Substitutions in a nanobody against an archaeal nucleotidyltransferase domain protein

The target was a polymerase beta nucleotidyltransferase domain-containing protein from unclassified Theionarchaea, modelled with this sequence: MYGSLPHFLGALLCSYHENVFNTLRLMSSGVEMDIHDIVKALNPFEAVHSIMWFGSSVRGEATEDSDIDICIIEEPGYTLKLKEKLRIIRELPEKVDVSFFHDLPLNIRQEVLQEGEIIYTKGNYYVYTLIKETDFEMVKYRRMQEEYHKEVMKRVKKRLATRR

The binder was a nanobody that started as: QVQLQESGGGLVQAGGSLRLSCTVSGRTLENFALGWFRQAAGKGREFVAAMNWGLDNTYHTDSVKGRFTISKDSAKNTMYLQMNSLKPEDTAVYYCAHSVVLIGRTEESYYDNWGQGTQVTVSS

Computed backbone of the complex, before any changes:
Amino acid sequence: MYGSLPHFLGALLCSYHENVFNTLRLMSSGVEMDIHDIVKALNPFEAVHSIMWFGSSVRGEATEDSDIDICIIEEPGYTLKLKEKLRIIRELPEKVDVSFFHDLPLNIRQEVLQEGEIIYTKGNYYVYTLIKETDFEMVKYRRMQEEYHKEVMKRVKKRLATRR
Amino acid sequence: QVQLQESGGGLVQAGGSLRLSCTVSGRTLENFALGWFRQAAGKGREFVAAMNWGLDNTYHTDSVKGRFTISKDSAKNTMYLQMNSLKPEDTAVYYCAHSVVLIGRTEESYYDNWGQGTQVTVSS
Repeated sequence: MYGSLPHFLGALLCSYHENVFNTLRLMSSGVEMDIHDIVKALNPFEAVHSIMWFGSSVRGEATEDSDIDICIIEEPGYTLKLKEKLRIIRELPEKVDVSFFHDLPLNIRQEVLQEGEIIYTKGNYYVYTLIKETDFEMVKYRRMQEEYHKEVMKRVKKRLATRR
Repeated sequence: QVQLQESGGGLVQAGGSLRLSCTVSGRTLENFALGWFRQAAGKGREFVAAMNWGLDNTYHTDSVKGRFTISKDSAKNTMYLQMNSLKPEDTAVYYCAHSVVLIGRTEESYYDNWGQGTQVTVSS
């Protein structure tokens, strides 16, 4: 028995700007493919739990020459091998840049989850878990970066003080 | 496969109310989009309202905003369209539609499965 996603997450994950999605067309060798077609090509794969649309195209920064960034969130406990990833990529036009969530660096995973739009999912709970885990790991990462910076600045100050 | 069954249509006087139902059966995911469309005689299907089932987001076309309310009963696998302050312009066959794409879309091509429709007639 799963509850609804948090209110702010639901608002961010659900597109209400129909014009953005309806006018987005993917051109590849004379084949036109919209977001609906992308979902239908990918959702037959067992390894696909959720599909995120992210990057410059979601932010409204894309040009006609820009790639369309799609991130596949893998089924929990499913390990995709290279051959399977290639099969998935081949279903889509060249302008669609497909990433697999667990292959991405931490900062990009957070970008996908915070700035991306969910266009298909088998369930809310796993996505919510990934958001919480990724945000927690980013907090840890930033604390380590701050500690490193403090040590660098302490050494710089010590060197300047001894010059005098 | 997903099946959709509409009910609750009928004849009503202008200013009256009706509640349409759409019952979803078959193999469904936890999250999907359900939409209401309508088709007046001699016209194409037009978007009325939609919801994302698992995320509880809703959308309404401007002409029904404030008069129609979309809701659900998860235990009955049923979406409702409460139509208040009905106008003769609301006369149409109302269709329920389903999509695995979670974005509440207004184009009918984004919906994969359709019900048979239920007639709503609003008299002057």

The site combined a target strand around Ile119 and Tyr120, the adjoining stretch through Asn124, and a helix bearing His36, Val39 and Lys40. The nanobody's CDR3 spanned strand and helix, while CDR1 and CDR2 reached toward target Asn124. Numbering is sequential along each chain. All structures and outcomes here were inferred from computer predictions, and none was measured.

The first design made the CDR2 substitutions L55D and N57K. Leu55 had only grazed target Leu5 and Asn124, and Asn57 had no stable contact. It scored above the starting nanobody, and both changes were kept. Neither new residue held a steady contact, although the binder shifted on the target, so direct contacts did not explain the gain.

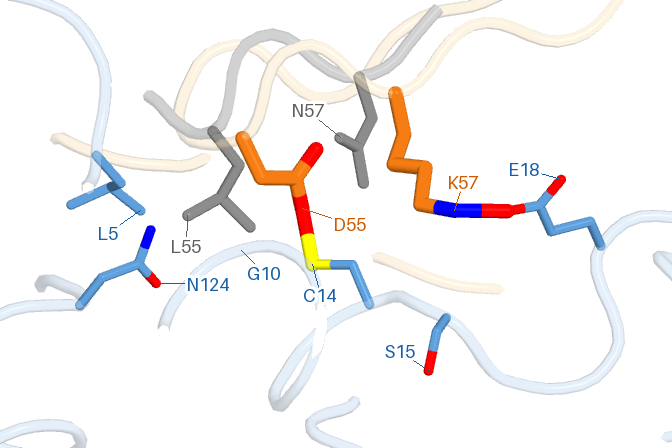
L55D and N57K, with old side chains in gray, new ones in orange, and target residues including Leu5, Cys14 and Asn124 in blue. Only one of the repeated predictions is pictured each time, with dashes for its possible hydrogen bonds; the discussion ignores those that don't recur across predictions.

Next came D56G in CDR2 and S109G in CDR3. Asp56 had no regular partner, and Ser109 brushed target His36. The pair was predicted to be very damaging and was dropped. The binder could no longer be placed reliably, perhaps because one or both glycines loosened a loop.

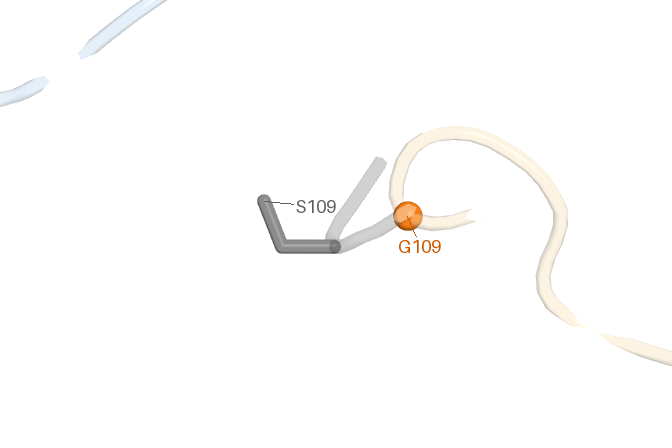
S109G, with no target residue near enough to be drawn.

N31H, Y59W, V100L and Y110H were tried together. On the target, Asn31 had rested against Thr121 and hydrogen-bonded to Asn124, Tyr59 had skimmed Cys14, Val100 had met Tyr120, and Tyr110 had lain against Asp34 and His36. The design ranked lower than the best design so far. Its placement was uncertain, and no single substitution could be blamed.

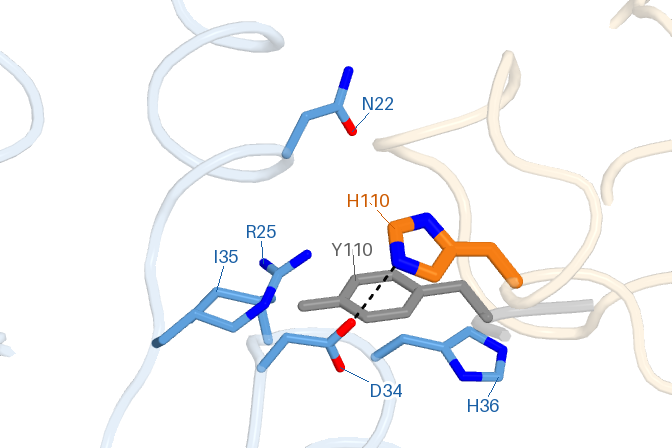
Y110H beside target Asp34, Ile35 and His36.

Another design paired L29N in CDR1 with E107R in CDR3. Leu29 had sat against target Tyr120 and Lys122, while Glu107 just reached target Asn22. The modelled interaction got much stronger, making this the best design so far. Asn29 kept the Lys122 contact and hydrogen-bonded to target Tyr120 and the backbone of Thr121. Arg107 lay against target Asn22 and bonded to its backbone. Supplying partners for exposed polar groups may have helped, though the share of each substitution was unknown.

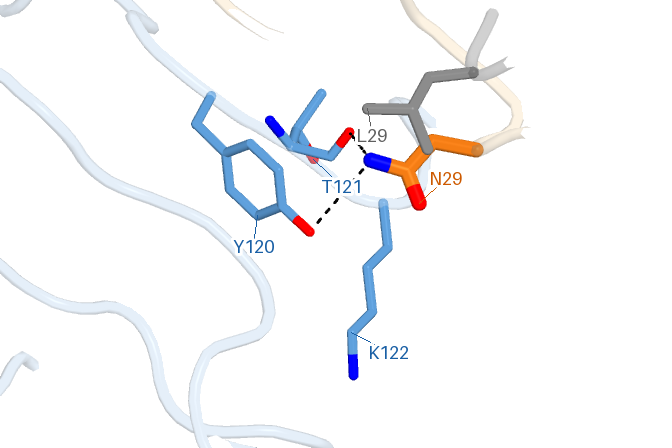
L29N with target Tyr120, Thr121 and Lys122.

On that background came N31Y, L102K, G104I and D112E. Asn31 had engaged target Thr121 and Asn124, and Gly104 had lightly touched target Glu18 and Asn22. Leu102 had covered the target strand from Ile118 to Tyr120, pairing backbones with Ile119. Asp112 had formed a hydrogen bond to target His36 and a salt bridge to Lys40. The design scored far below its parent and gave no dependable binding geometry. Putting a charged lysine on a largely nonpolar patch was one plausible cause among several.

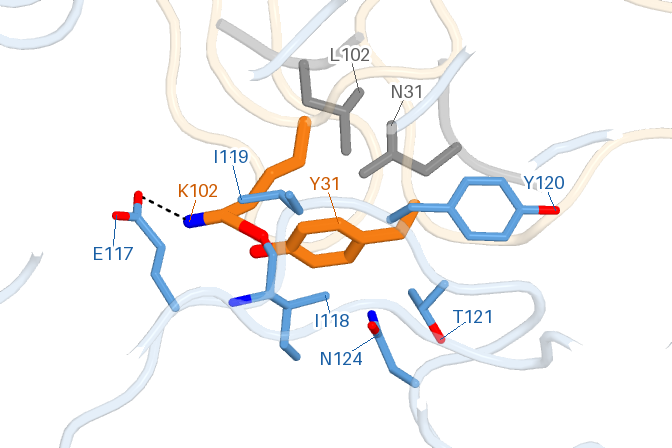
N31Y and L102K with target Glu117 through Thr121 and Asn124.

The reversions N29L, K57N and R107E were combined with L102I. Asn29 and Arg107 had made the hydrogen bonds described above, Lys57 had no lasting contact, and Leu102 had lain along the target strand. The set was predicted to weaken binding greatly, and the binder's position was unresolved. Undoing earlier gains could account for the drop, so it said little about isoleucine itself.

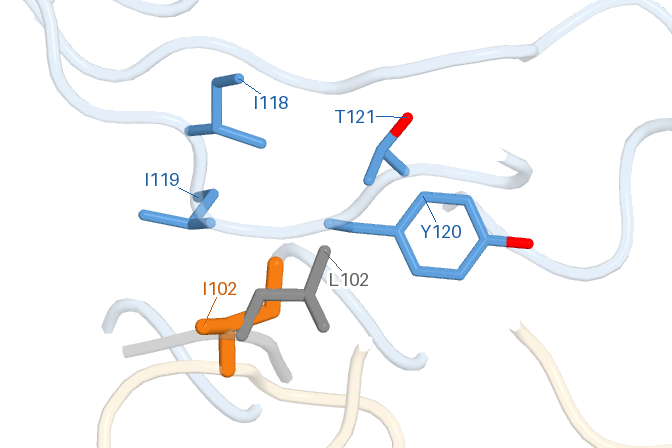
L102I with target Ile118, Ile119, Tyr120 and Thr121.

N31S and D56G shortened the side chain that met target Thr121 and Asn124 and removed one with no steady partner. The pair was predicted to be tolerated, scoring about level with the best design so far, but was not adopted. Ser31 only skimmed target residues 121 to 124. Binder Glu30, Gly54 and Tyr110 also lost their contacts with target Gly123, Asn124 and Ile35, respectively, which suggested that these were dispensable here.

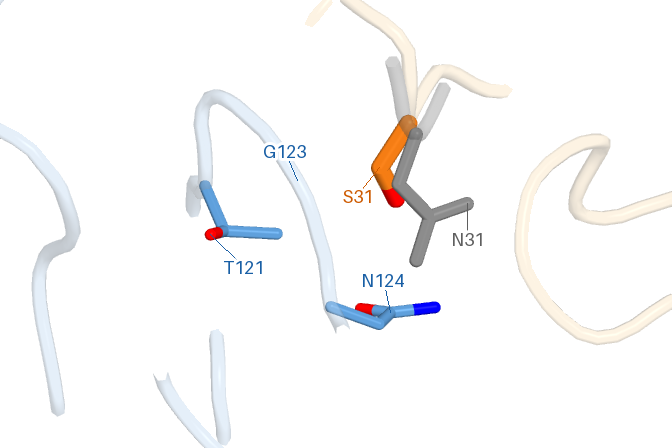
N31S near target Thr121, Gly123 and Asn124.

N31S was then paired with S109K, again replacing the asparagine bonded to target Asn124, along with the serine at the edge of target His36. This design ranked far lower. Ser31 hydrogen-bonded to Asn124, and Lys109 formed a salt bridge with target Asp34, but binder Asn29 lost its bond to the target backbone, and Glu30 and Tyr110 lost some packing. Since serine had just been tolerated in another pairing, the lysine was the likelier culprit, despite its salt bridge.

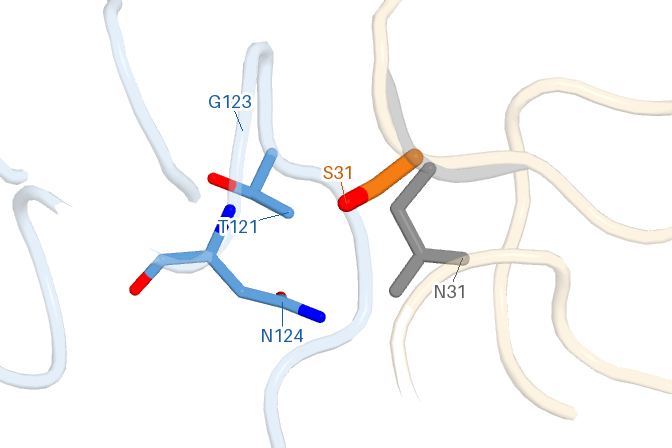
N31S with target Thr121, Gly123 and Asn124.

Y110F and D112T altered residues facing the target helix. Tyr110 had leaned on target Asp34, Ile35 and His36, bonding to His36 through its own backbone, and Asp112 had held His36 and Lys40. The modelled interaction got much weaker, and no trustworthy arrangement emerged. Threonine cannot form a salt bridge, a likely cost, although the missing tyrosine hydroxyl may also have mattered.

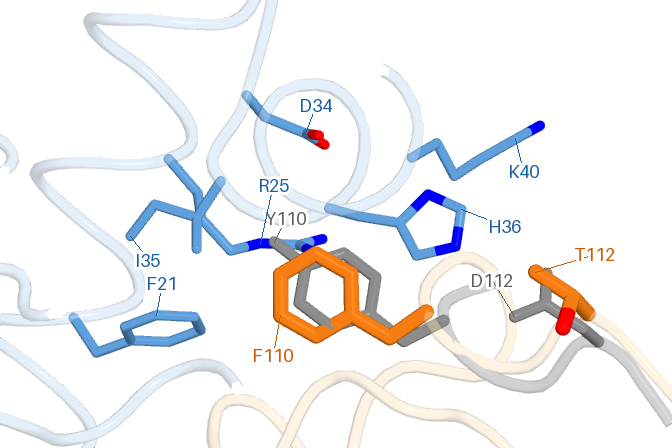
Y110F and D112T with target Asp34, Ile35, His36 and Lys40.

V100W and S109K enlarged the valine resting on target Tyr120 and the serine beside target His36. Together they were predicted to be highly damaging. Trp100 still met Tyr120, and Lys109 again paired with target Asp34, so the contacts offered no clear explanation. The repeated drop with Lys109 added to the suspicion against it, without clearing the bulky tryptophan.

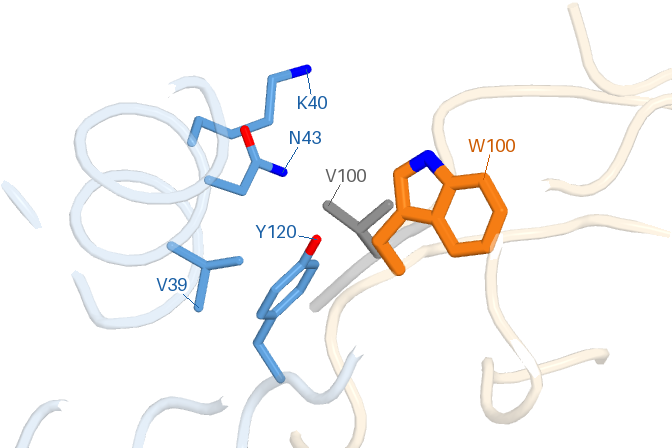
V100W among target Val39, Lys40, Asn43 and Tyr120.

The next design joined N31S to T106S. Asn31 had contacted target Thr121 and Asn124, whereas Thr106 had only glanced off target Glu18. It scored below the best design so far. Ser31 kept a hydrogen bond to Asn124, and Ser106 had no stable partner. Binder Asn29 lost its bond to target Thr121 and binder Glu30 left target Gly123, but the modest rearrangement did not reveal which substitution was responsible.

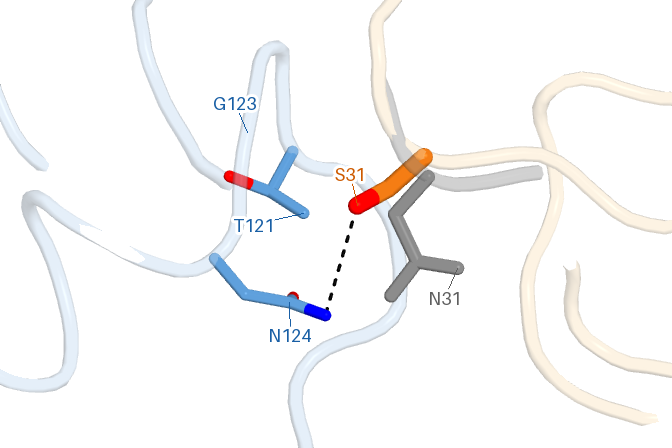
N31S alongside target Thr121, Gly123 and Asn124.

N29M, Y59F, V101T and R107V followed. On the target, Asn29 had bonded to Tyr120 and Thr121, Tyr59 had rested on Cys14, Val101 on His36 and Val39, and Arg107 had bonded to Asn22. The design ranked about the same and was not carried forward. Met29 lay against Tyr120 and Lys122, Phe59 scarcely reached Cys14, and Val107 made no steady contact. Thr101 kept valine's packing, as its similar shape allows, and added a hydrogen bond to His36. Either that offset the lost bonds, or they were not essential.

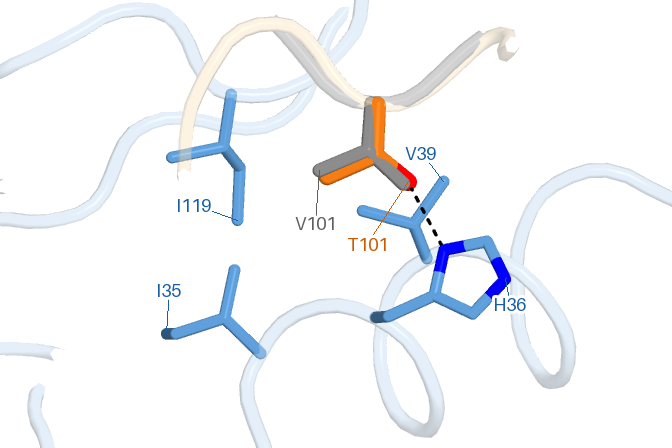
V101T with target Ile35, His36, Val39 and Ile119.

N29P and L102I changed two residues along the target strand, where Asn29 had bonded to Tyr120 and Thr121 and Leu102 had covered Ile118 to Tyr120. They were predicted to weaken binding sharply. Pro29 retained only the contact with target Lys122. Ile102 preserved the backbone pairing and the packing with Ile118 and Ile119, but not Tyr120. Both positions had thus let go of that aromatic residue, a plausible reason for the decline.

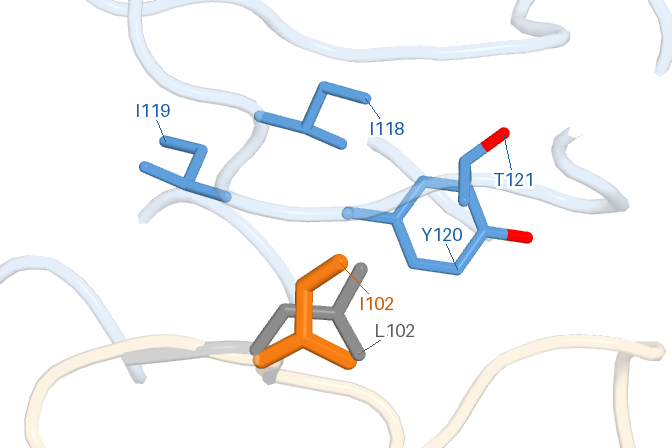
L102I beside target Ile118 through Thr121.

R107D and Y110F reversed the charge of the residue bonded to target Asn22 and took the hydroxyl from the ring lying over target Asp34 to His36. The result scored far below the best design so far. The binder shifted, Asp107 found no steady partner, and Phe110 held only His36. Both CDR3 positions had given up contacts, and either could have caused the loss.

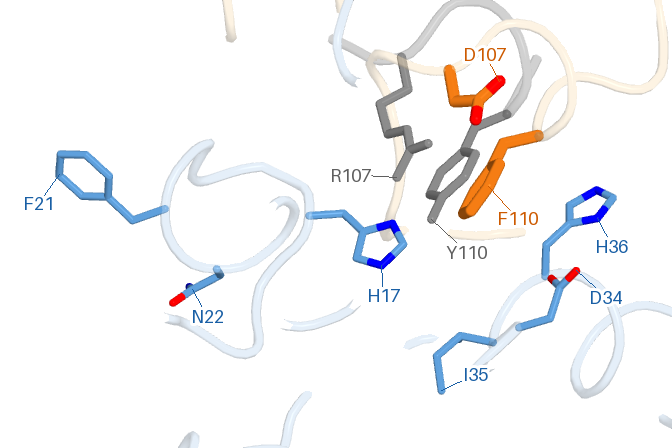
Y110F and R107D with target Phe21, Asn22, Asp34, Ile35 and His36.

A broader design comprised N31V, G54E, L102Y and Y110I. Asn31 and the backbone of Gly54 had bonded to target Asn124, Leu102 had lined the strand, and Tyr110 had sat by target His36. It ranked much lower, with no convincing placement. Reshaping side chains on both the strand and helix sides may have spoiled the fit.

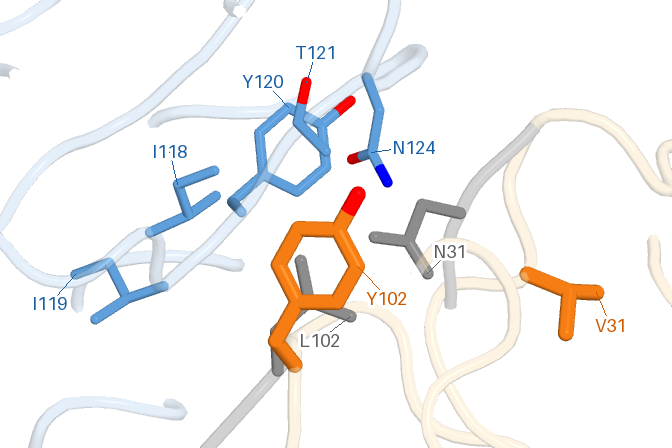
L102Y and N31V, laid onto the earlier design's pose, with target Ile118 through Thr121 and Asn124.

N29G, D56S, L102T and T106Y were also combined. Asn29 and Leu102 had both engaged the target strand, Asp56 had no regular contact, and Thr106 had grazed target Glu18. The modelled interaction became far weaker, and the binder's orientation was uncertain. Glycine has no side chain to offer and threonine is shorter and more polar than leucine, so poorer coverage of the strand was a reasonable guess.

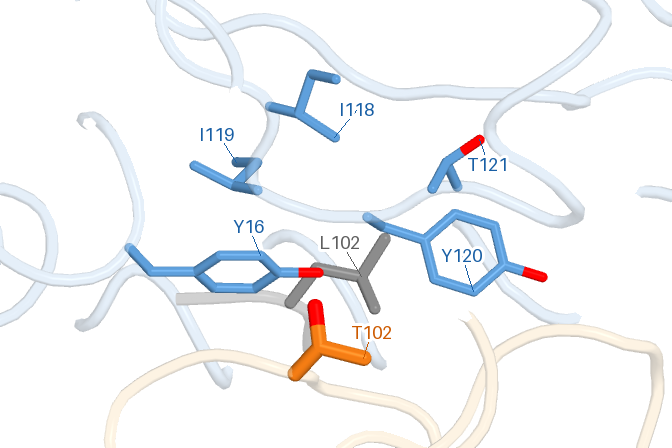
L102T with target Tyr16 and Ile118 through Thr121.

N31S, D56G, R105P and T106S came next. Arg105 had held target Glu18 through a salt bridge and a hydrogen bond from its own backbone, and Thr106 had brushed the same residue. Asn31 had met target Thr121 and Asn124, and Asp56 had no fixed partner. The set was predicted to strengthen binding and became the best design so far. The binder shifted, leaving Pro105 just touching target Asn19, Ser31 skimming target residues 121 to 124, and Gly56 and Ser106 without stable contacts. Binder Asn29, Glu30 and Gly54 lost their respective links to target Thr121, Gly123 and Asn124. The other substitutions had brought no gain in earlier pairings, so proline may have helped by stiffening CDR3, but it was never tested alone.

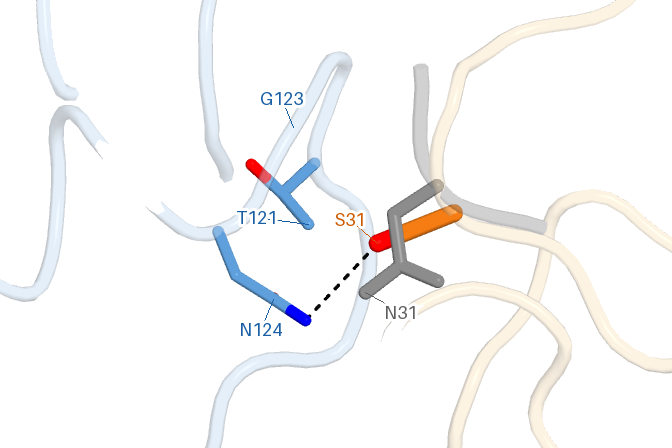
N31S next to target Thr121, Gly123 and Asn124.

That design then received R107H, S109L, Y110S and D112H. Arg107 had by now only grazed target Thr23. Ser109 had brushed target His36, Tyr110 had pressed against it, and Asp112 had bonded to both His36 and Lys40. The changes were predicted to be severely damaging and were discarded. No reliable complex emerged, possibly because both the aromatic ring and the negative charge facing the helix were gone.

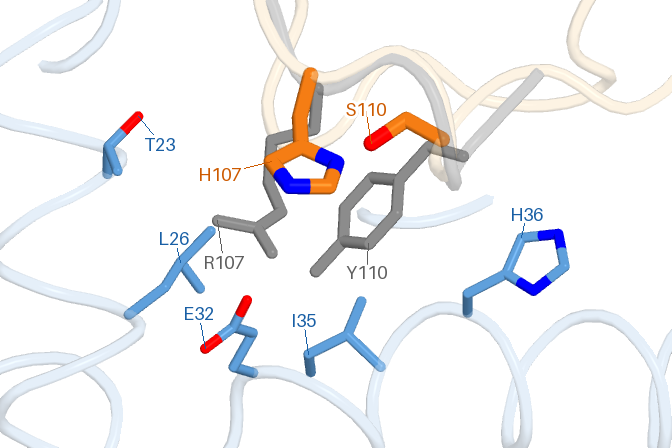
R107H and Y110S, laid onto the earlier design's pose, with target Thr23, Leu26, Glu32, Ile35 and His36.

The best design overall carried L29N, N31S, L55D, D56G, N57K, R105P, T106S and E107R. It ranked far higher than the start, and its interface was predicted with confidence. Its sequence was: QVQLQESGGGLVQAGGSLRLSCTVSGRTNESFALGWFRQAAGKGREFVAAMNWGDGKTYHTDSVKGRFTISKDSAKNTMYLQMNSLKPEDTAVYYCAHSVVLIGPSRESYYDNWGQGTQVTVSS

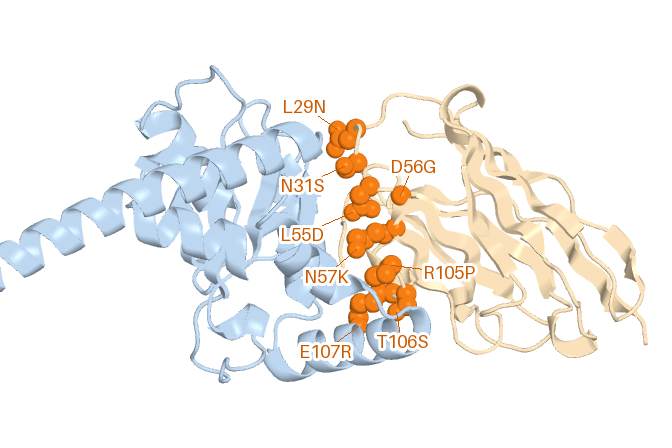
The whole final complex, with the target in pale blue, the binder in pale orange and side chains that differ from the start as orange spheres.

Against this target, the predictions favored a largely nonpolar CDR3 segment joining strand and helix. Binder Leu102 paired backbones with target Ile119 and, like Val100, lay against target Tyr120. Binder Ile103 nestled among target Ile35, Trp53 and Ile119, while binder Val101 met target His36 and Val39, where threonine was tolerated in one combination. The helix was best served by binder Tyr110 against His36 and binder Asp112 bridging His36 and Lys40. In CDR1, the predictions favored a residue 29 that reached both target Tyr120 and Lys122, as asparagine did with a hydrogen bond to the tyrosine. There was more latitude at binder positions 55 to 57, and Ser31, Pro105 and Ser106 fared well in combination with Gly56.

The predictions argued against replacing binder Val100, Leu102, Ser109, Tyr110 or Asp112, even conservatively. Every design that did so ranked lower, although each carried more than one substitution. An acidic residue at binder position 107 also appeared only in lower-ranking designs. Overall, they favored preserving the CDR3 fit on strand and helix over adding salt bridges at its margins.